Designing a minibinder against phosphoribosyl-ATP pyrophosphatase

The target was phosphoribosyl-ATP pyrophosphatase, an enzyme of histidine biosynthesis, from a bacterium of the PVC group. Its sequence: MPESLLPLDRLMTTLRTRAAERPEGSYTTKLMNGGAEAIGRKIREEAEELIEAADEPDEAGRQHAIYEAGDLIYHAMVLMAWRGIELDEVAAELARREGTSGLVEKASRPAKKDSGTADS

The site combined a helical surface rich in acidic residues, several tyrosines and an adjoining loop. The starting binder was a helical protein of 72 residues: SRREERRRERQKEEDAEFEEALKDAKAALERHGKSEEEVEEALEEFKSAYKKFGYHEAMMINDELLEKLIKQ

The two are predicted to dock like this:
């Protein structure tokens, strides 16, 4: 896993633990106790914030959009943890879609050498 | 404008949720035997985070702070 993505993996692990433990006083616990409706409300709010931030000009707008994208991803992962979904399950689904698209790509390029190391 | 009105309404909602989160954090720390000074320091860090970074980042910071202070 690229080092730049390790924070998402660590966050997912943390959120799954919080879903199981429901620590007292925690924002995450409050959201999870509210279920899909409460978490979904936050997801919709963050999606709107990201859309608005993306429309802001200049580097300040770009930085604001990065911030709001982080918030959206965070709350999506809260919902996943609440539902018992692992981050690697979502990654596998996206990889499956690449495989479908990759049938055309593989037909147009040379075979890759790294496929020989694919063990569980 | 409508955009400004929505933003103002959202800010009021976040302020109210933040005040509730402060009460919850205080109660959790006190229930777990933290001293008055430890509680005050933690809540000041939470308030400072809210003022500087906004609602959600402050909530994330507080979640981590509570876990560190309560889980021994």
């Amino acid at each position: 896993m690229p080092e730049s993505l390790l924070p998402l993996d660590r966050l997912m692990t943390t959120l799954r633990t919080r879903a199981a433990e429901r620590p007292e006083g925690s924002y995450t616990t409050k959201l999870m106790n509210g279920g899909a409706e409460a978490i979904g409300r936050k997801i919709r709010e963050e999606a709107e914030e990201l859309i608005e931030a993306a429309d802001e000009p200049d580097e300040a707008g770009r930085q604001h959009a990065i911030y709001e994208a982080g918030d959206l991803i965070y709350h999506a992962m809260v919902l996943m943890a609440w539902r018992g979904i692992e981050l690697d399950e979502v990654a596998a689904e996206l990889a499956r879609r690449e495989g479908t698209s990759g049938l055309v790509e593989k037909a147009s390029r040379p075979a890759k050498k790294d496929s020989g190391t694919a063990d569980s | 404008s409508r955009r400004e009105e929505r933003r103002r309404e959202r800010q009021k909602e976040e302020d109210a949720e933040f005040e509730e989160a402060l009460k919850d954090a205080k109660a959790a720390l006190e229930r777990h035997g933290k001293s008055e000074e430890e509680v005050e320091e933690a809540l000041e860090e939470f308030k400072s985070a809210y003022k500087k970074f906004g609602y959600h980042e402050a909530m994330m910071i507080n979640d981590e702070l509570l876990e560190k202070l309560i889980k021994q």

In the starting model, binder helix 1 ran past the target's E52, E49, K42 and K30 to E24 in the loop. Helix 3 lay against the target's Y27, Y67 and Y74, and the end of helix 2 also reached Y67. All structures and effects on binding were computed, not measured.

Each round made one or more substitutions in the incumbent, meaning the best design so far, and was judged against it. Substitutions always refer to the binder.

1. Y55W was predicted to destabilize the complex. The original tyrosine, in helix 3, rested against the target's Y27, whereas the tryptophan variant could not be placed reliably. The larger indole ring may have fitted poorly there, though no dependable structure was available to show it. The starting design remained the incumbent.

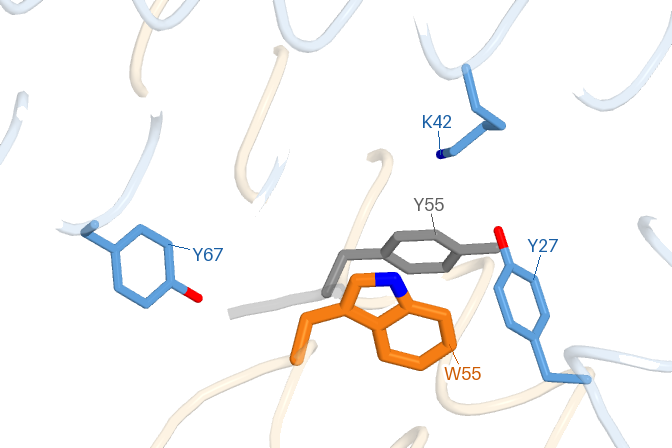
Y55W near target residues Y27, K42 and Y67, with the old side chain in gray, the new one in orange and the target's residues in blue. Dashes in these pictures mark polar contacts in a single prediction; the description keeps to bonds found in a majority of the models.

2. D24Y+D63I was predicted to destabilize the complex severely. D24, in helix 1, had formed a salt bridge with the target's K30. D63, in helix 3, had paired with the target's R18 and hydrogen-bonded to the backbone of Y27 and T28 and to the T28 side chain. Both carboxylates disappeared, and no trustworthy binding arrangement emerged. The pair was discarded without revealing each substitution's share of the damage.

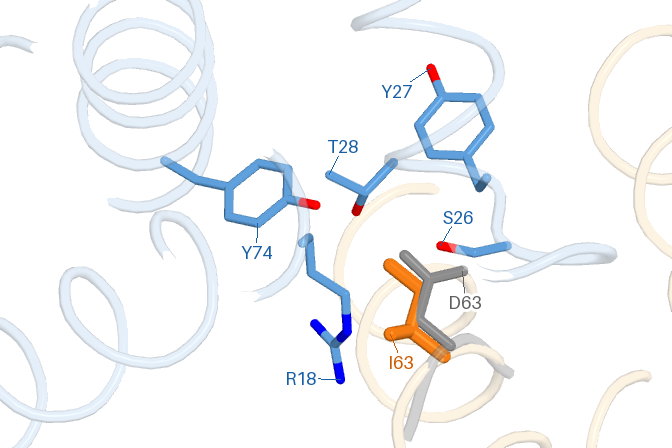
D63I, shown with target residues R18, S26, Y27, T28 and Y74.

3. With R31P, the prediction was a less stable complex. The helix 1 arginine had lain against the target's E24 and formed a salt bridge with it. Proline has no charge and lacks the amide hydrogen needed for helical hydrogen bonding, so it could have harmed both the contact and the helix. The variant's position on the target was uncertain, and R31 stayed.

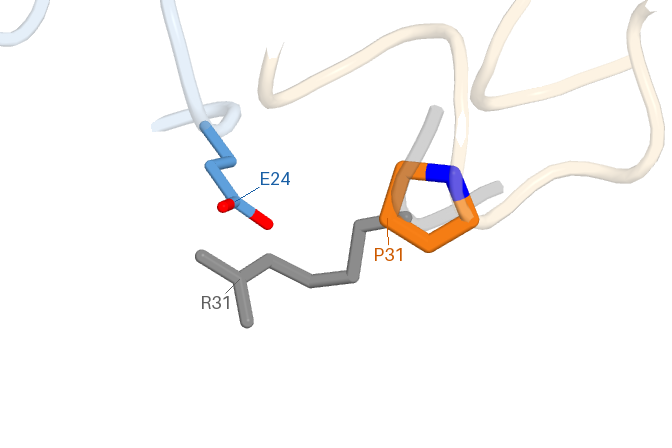
R31P laid onto the earlier design's pose, beside the target's E24.

4. A21F was predicted to stabilize the complex and became the incumbent. Alanine at this helix 1 position had made no consistent target contact, while phenylalanine just reached the target's G25, S26 and Y27. Elsewhere, binder E67 gained contact with the target's P23, and binder D63 lost its salt bridge to R18. The ring may have filled spare room beside the loop, although such light contacts explain the gain only partly.

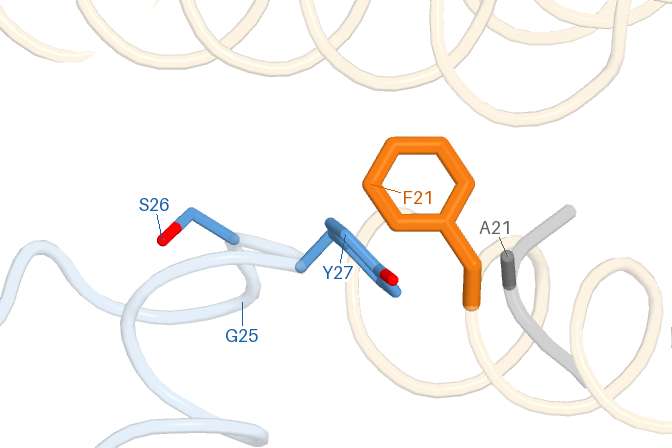
A21F beside target residues G25, S26 and Y27.

5. R3N left the predicted stability essentially unchanged and was not kept. In the incumbent, this arginine near the start of helix 1 only grazed the target's E52 and E56, and asparagine settled against E52. A positive charge might seem valuable beside these glutamates, but at this peripheral position it apparently contributed little.

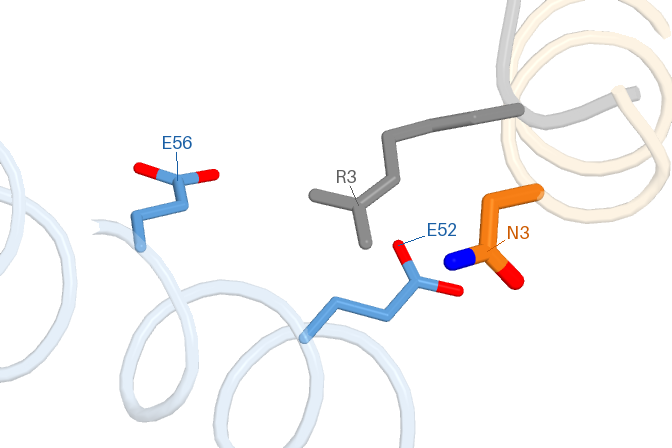
R3N with the target's E52 and E56.

6. M60L strongly destabilized the modelled complex, so methionine was retained. From helix 3, M60 had pressed against the target's Y74, whereas leucine met L11 instead. Binder H56 also lost its contacts with the target's Y27, and binder D24 its salt bridge to K30, although binder D63 regained its pairing with R18. Leucine is similarly hydrophobic, but its shorter, branched shape probably fitted less well than the flexible methionine chain.

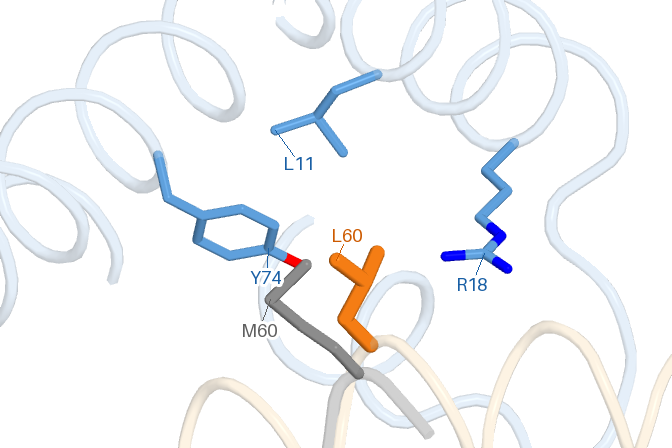
M60L among target residues L11, R18 and Y74.

7. For D63Y, a large destabilization was predicted. The aspartate had nestled against the target's S26 and Y27, hydrogen-bonding to T28 and to the backbone of Y27 and T28. The tyrosine variant had no well-defined placement and was dropped. A compact carboxylate suits exposed backbone amides at the start of a helix, a role that probably neither tyrosine nor the isoleucine of round 2 could fill.

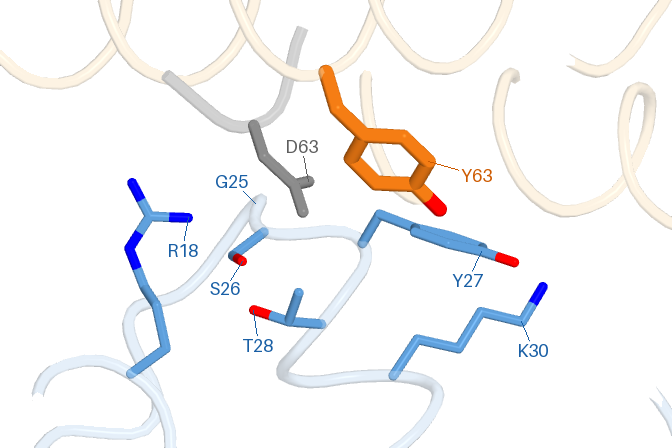
D63Y with target residues R18, G25, S26, Y27, T28 and K30.

8. H56S stabilized the complex in the prediction and joined A21F in the incumbent. The helix 3 histidine had hydrogen-bonded to the target's Y27 and E46 and touched Y27, D71 and H75. Serine kept only the bond to E46 and the contact with D71. A small hydroxyl side chain may have satisfied E46 with less crowding than the imidazole ring, so a residue with more contacts need not be the better fit.

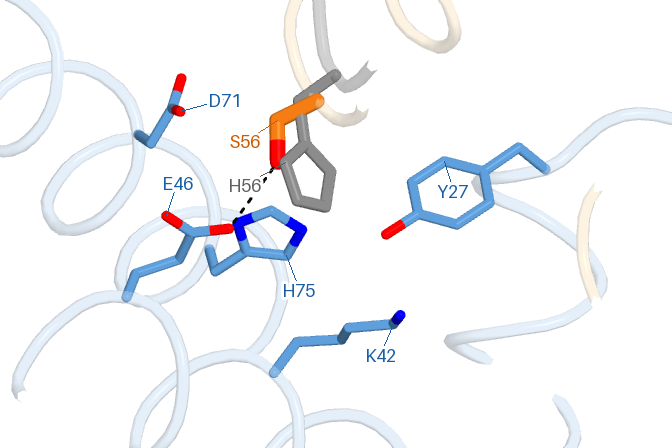
H56S surrounded by target residues Y27, K42, E46, D71 and H75.

9. D24W+R31Y was predicted to destabilize the complex greatly and was rejected. These helix 1 residues had formed salt bridges with the target's K30 and E24, respectively. With neutral aromatics in their place, the binder could not be positioned with confidence. Lost charge pairing would be consistent with rounds 2 and 3, but added bulk could also have mattered, and the two substitutions were not tested separately.

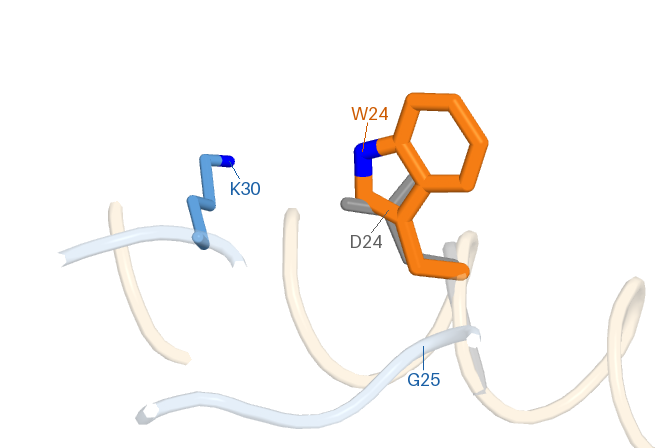
D24W laid onto the earlier design's pose, near the target's G25 and K30.

10. A25Y+S56T was predicted to stabilize the complex, and both substitutions were carried forward. In helix 1, tyrosine only brushed the target's G25, as alanine had. Threonine preserved serine's contacts with the target's E46 and D71 and added packing against Y74 and H75. Elsewhere, binder R3 gained a salt bridge to the target's D55 and binder F21 reached K30, while the bridge from binder E20 to K30 was among the contacts lost. Threonine's extra methyl group offers a plausible explanation, but the gain can be assigned only to the pair.

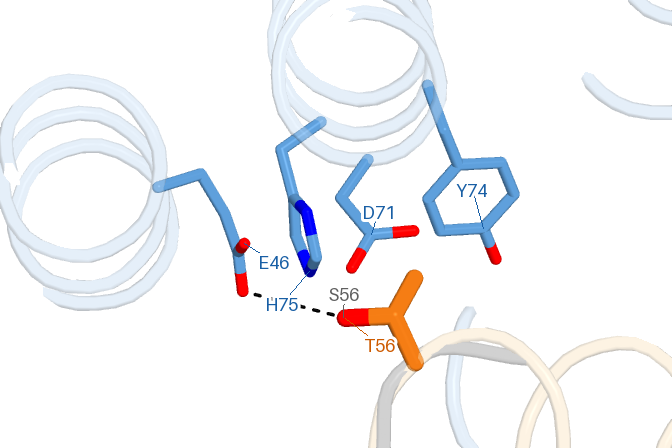
S56T with target residues E46, D71, Y74 and H75.

11. Y55F destabilized the predicted complex and was set aside. Phenylalanine still lay against the target's Y27, and binder D63 even gained a hydrogen bond to the target's S26, so the contacts did not explain the loss. Together with round 1, the result suggested that both the size and the hydroxyl group of tyrosine suited this position.

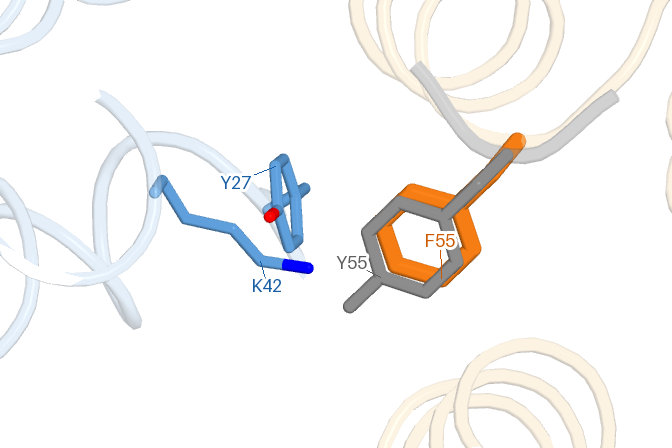
Y55F near the target's Y27 and K42.

12. M59F was computed to make the complex less stable, leaving the incumbent in place. Both side chains contacted the target's Y27 from helix 3, but in the variant binder H32 lost its hydrogen bond to the backbone of the target's E24. The rigid ring may have shifted the binder against the loop where methionine could adapt.

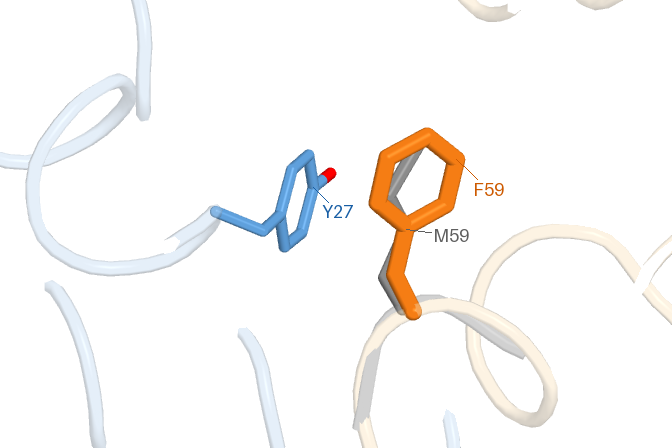
M59F beside the target's Y27.

13. M60L, now made in the newer incumbent, was again predicted to destabilize the complex sharply. Here methionine touched both L11 and Y74 of the target, and leucine kept only Y74. Binder T56 lost its own contact with Y74, and binder R7 its salt bridge to the target's E56. Leucine reached L11 in round 6 and Y74 here, but never both, which supported the inference that its shape was unsuitable.

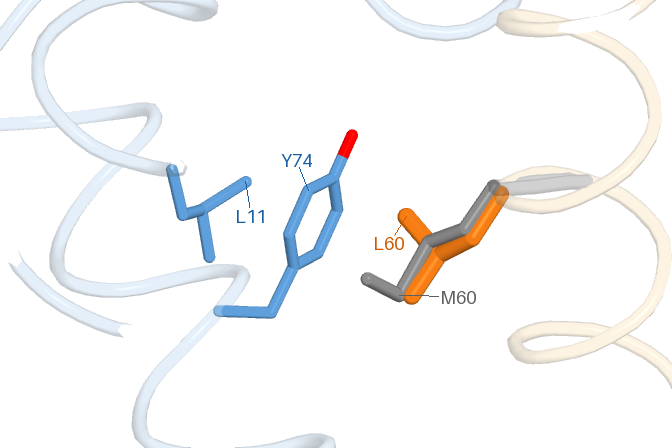
M60L with target residues L11 and Y74.

14. F53W brought a large predicted destabilization and was not adopted. F53, in helix 2, had hydrogen-bonded through its backbone to the target's Y67, which tryptophan only skimmed. Binder D63 lost its packing against the target's S26 and Y27, and binder H32 its bond to E24, despite new loop contacts from binder F21, Y25 and N62. The bulkier ring probably altered how the binder sat, showing how a backbone contact can depend on the side chain.

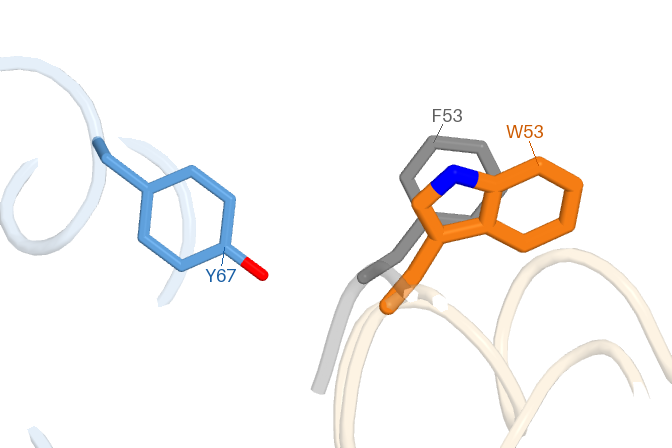
F53W next to the target's Y67.

15. R3Q was neutral for predicted stability, and the incumbent stood. By now the arginine lay against the target's E52 and formed a salt bridge with D55, while glutamine made only glancing contact with E52. As in round 5, the charge seemed dispensable, perhaps because water competes well with salt bridges at the edge of an interface.

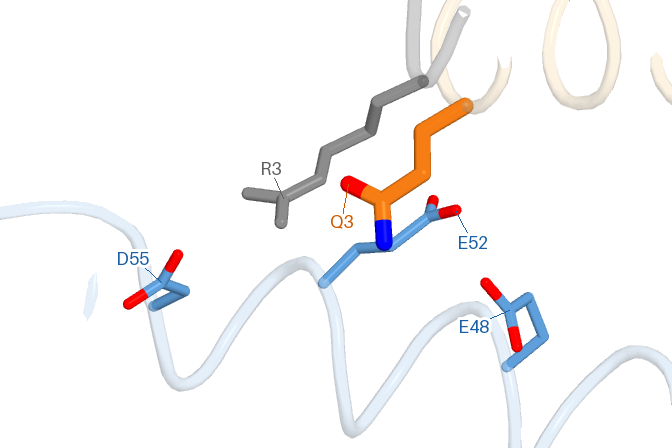
R3Q near target residues E48, E52 and D55.

16. A28N+T56P was predicted to destabilize the complex heavily, and neither substitution was kept. In helix 1, asparagine maintained alanine's contact with the target's E24 and added a hydrogen bond to its backbone, but binder R31 and H32 lost contacts with that residue. Proline still touched the target's D71 and H75, yet gave up Y74 and the hydrogen bond to E46. Histidine, serine and threonine had all made that bond, so its loss was a plausible cause, though A28N may have contributed.

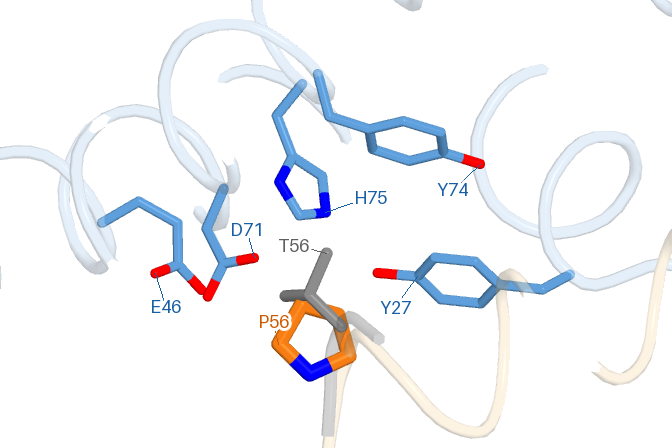
T56P among target residues Y27, E46, D71, Y74 and H75.

17. E64F greatly destabilized the modelled complex and was discarded. Glutamate and phenylalanine at this helix 3 position both made only marginal contact with the target's R18. Binder D63 gained hydrogen bonds, while binder H32 lost its bond to the target's E24 backbone. These changes did not account for so large an effect, although longer-range attraction between glutamate and R18 may have played a part.

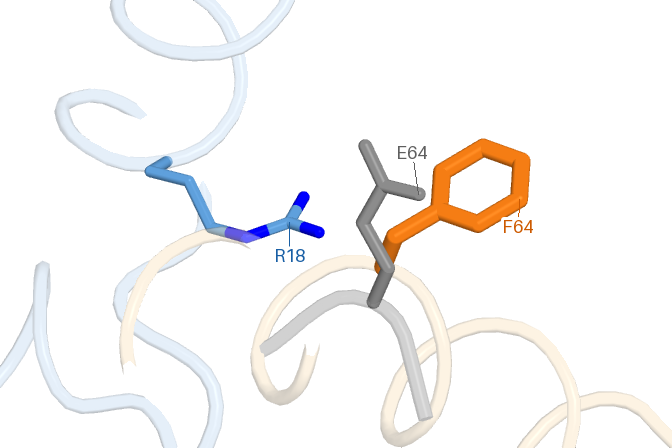
E64F beside the target's R18.

The best design overall was the incumbent from round 10, which carried A21F+A25Y+H56T relative to the start. It was predicted to form a far more stable complex than the starting design, and its interface was modelled with confidence. Its sequence: SRREERRRERQKEEDAEFEEFLKDYKAALERHGKSEEEVEEALEEFKSAYKKFGYTEAMMINDELLEKLIKQ

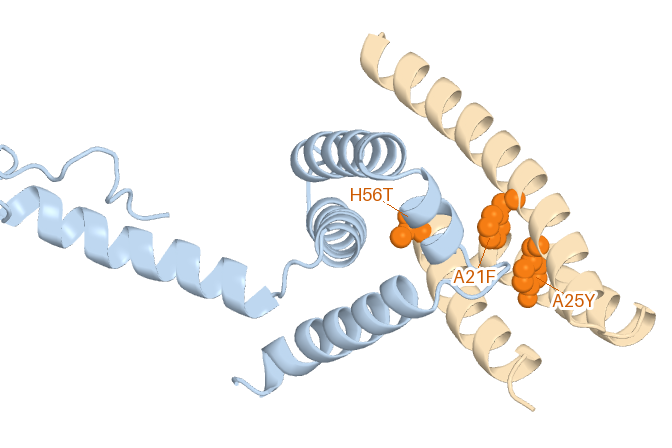
The whole final complex, with the target in pale blue, the binder in pale orange and the side chains that differ from the start as orange spheres.

For this target, the predictions favored a closely fitted helix 3. They preferred binder Y55 and M59 against the target's Y27, a flexible methionine at 60 against L11 and Y74, and aspartate at 63 facing the backbone of Y27 and T28. Binder position 56 did best with a small hydroxyl side chain able to hydrogen-bond to the target's E46. In helix 2, phenylalanine was preferred at 53, where the backbone met the target's Y67.

On helix 1, the predictions favored phenylalanine at 21 and retention of binder D24 and R31 opposite the target's K30 and E24, although D24 was only ever changed alongside another residue. Binder Y25 was likewise supported only as part of a pair, and position 3 tolerated neutral polar residues. The changes to avoid, by these predictions, were proline within the helices, leucine at 60, phenylalanine at 55, bulkier rings at 53, 55 or 59, and hydrophobic replacements for the acidic residues at 63 and 64. Aromatic substitutions appeared in improved designs only where they replaced an alanine with little or no target contact.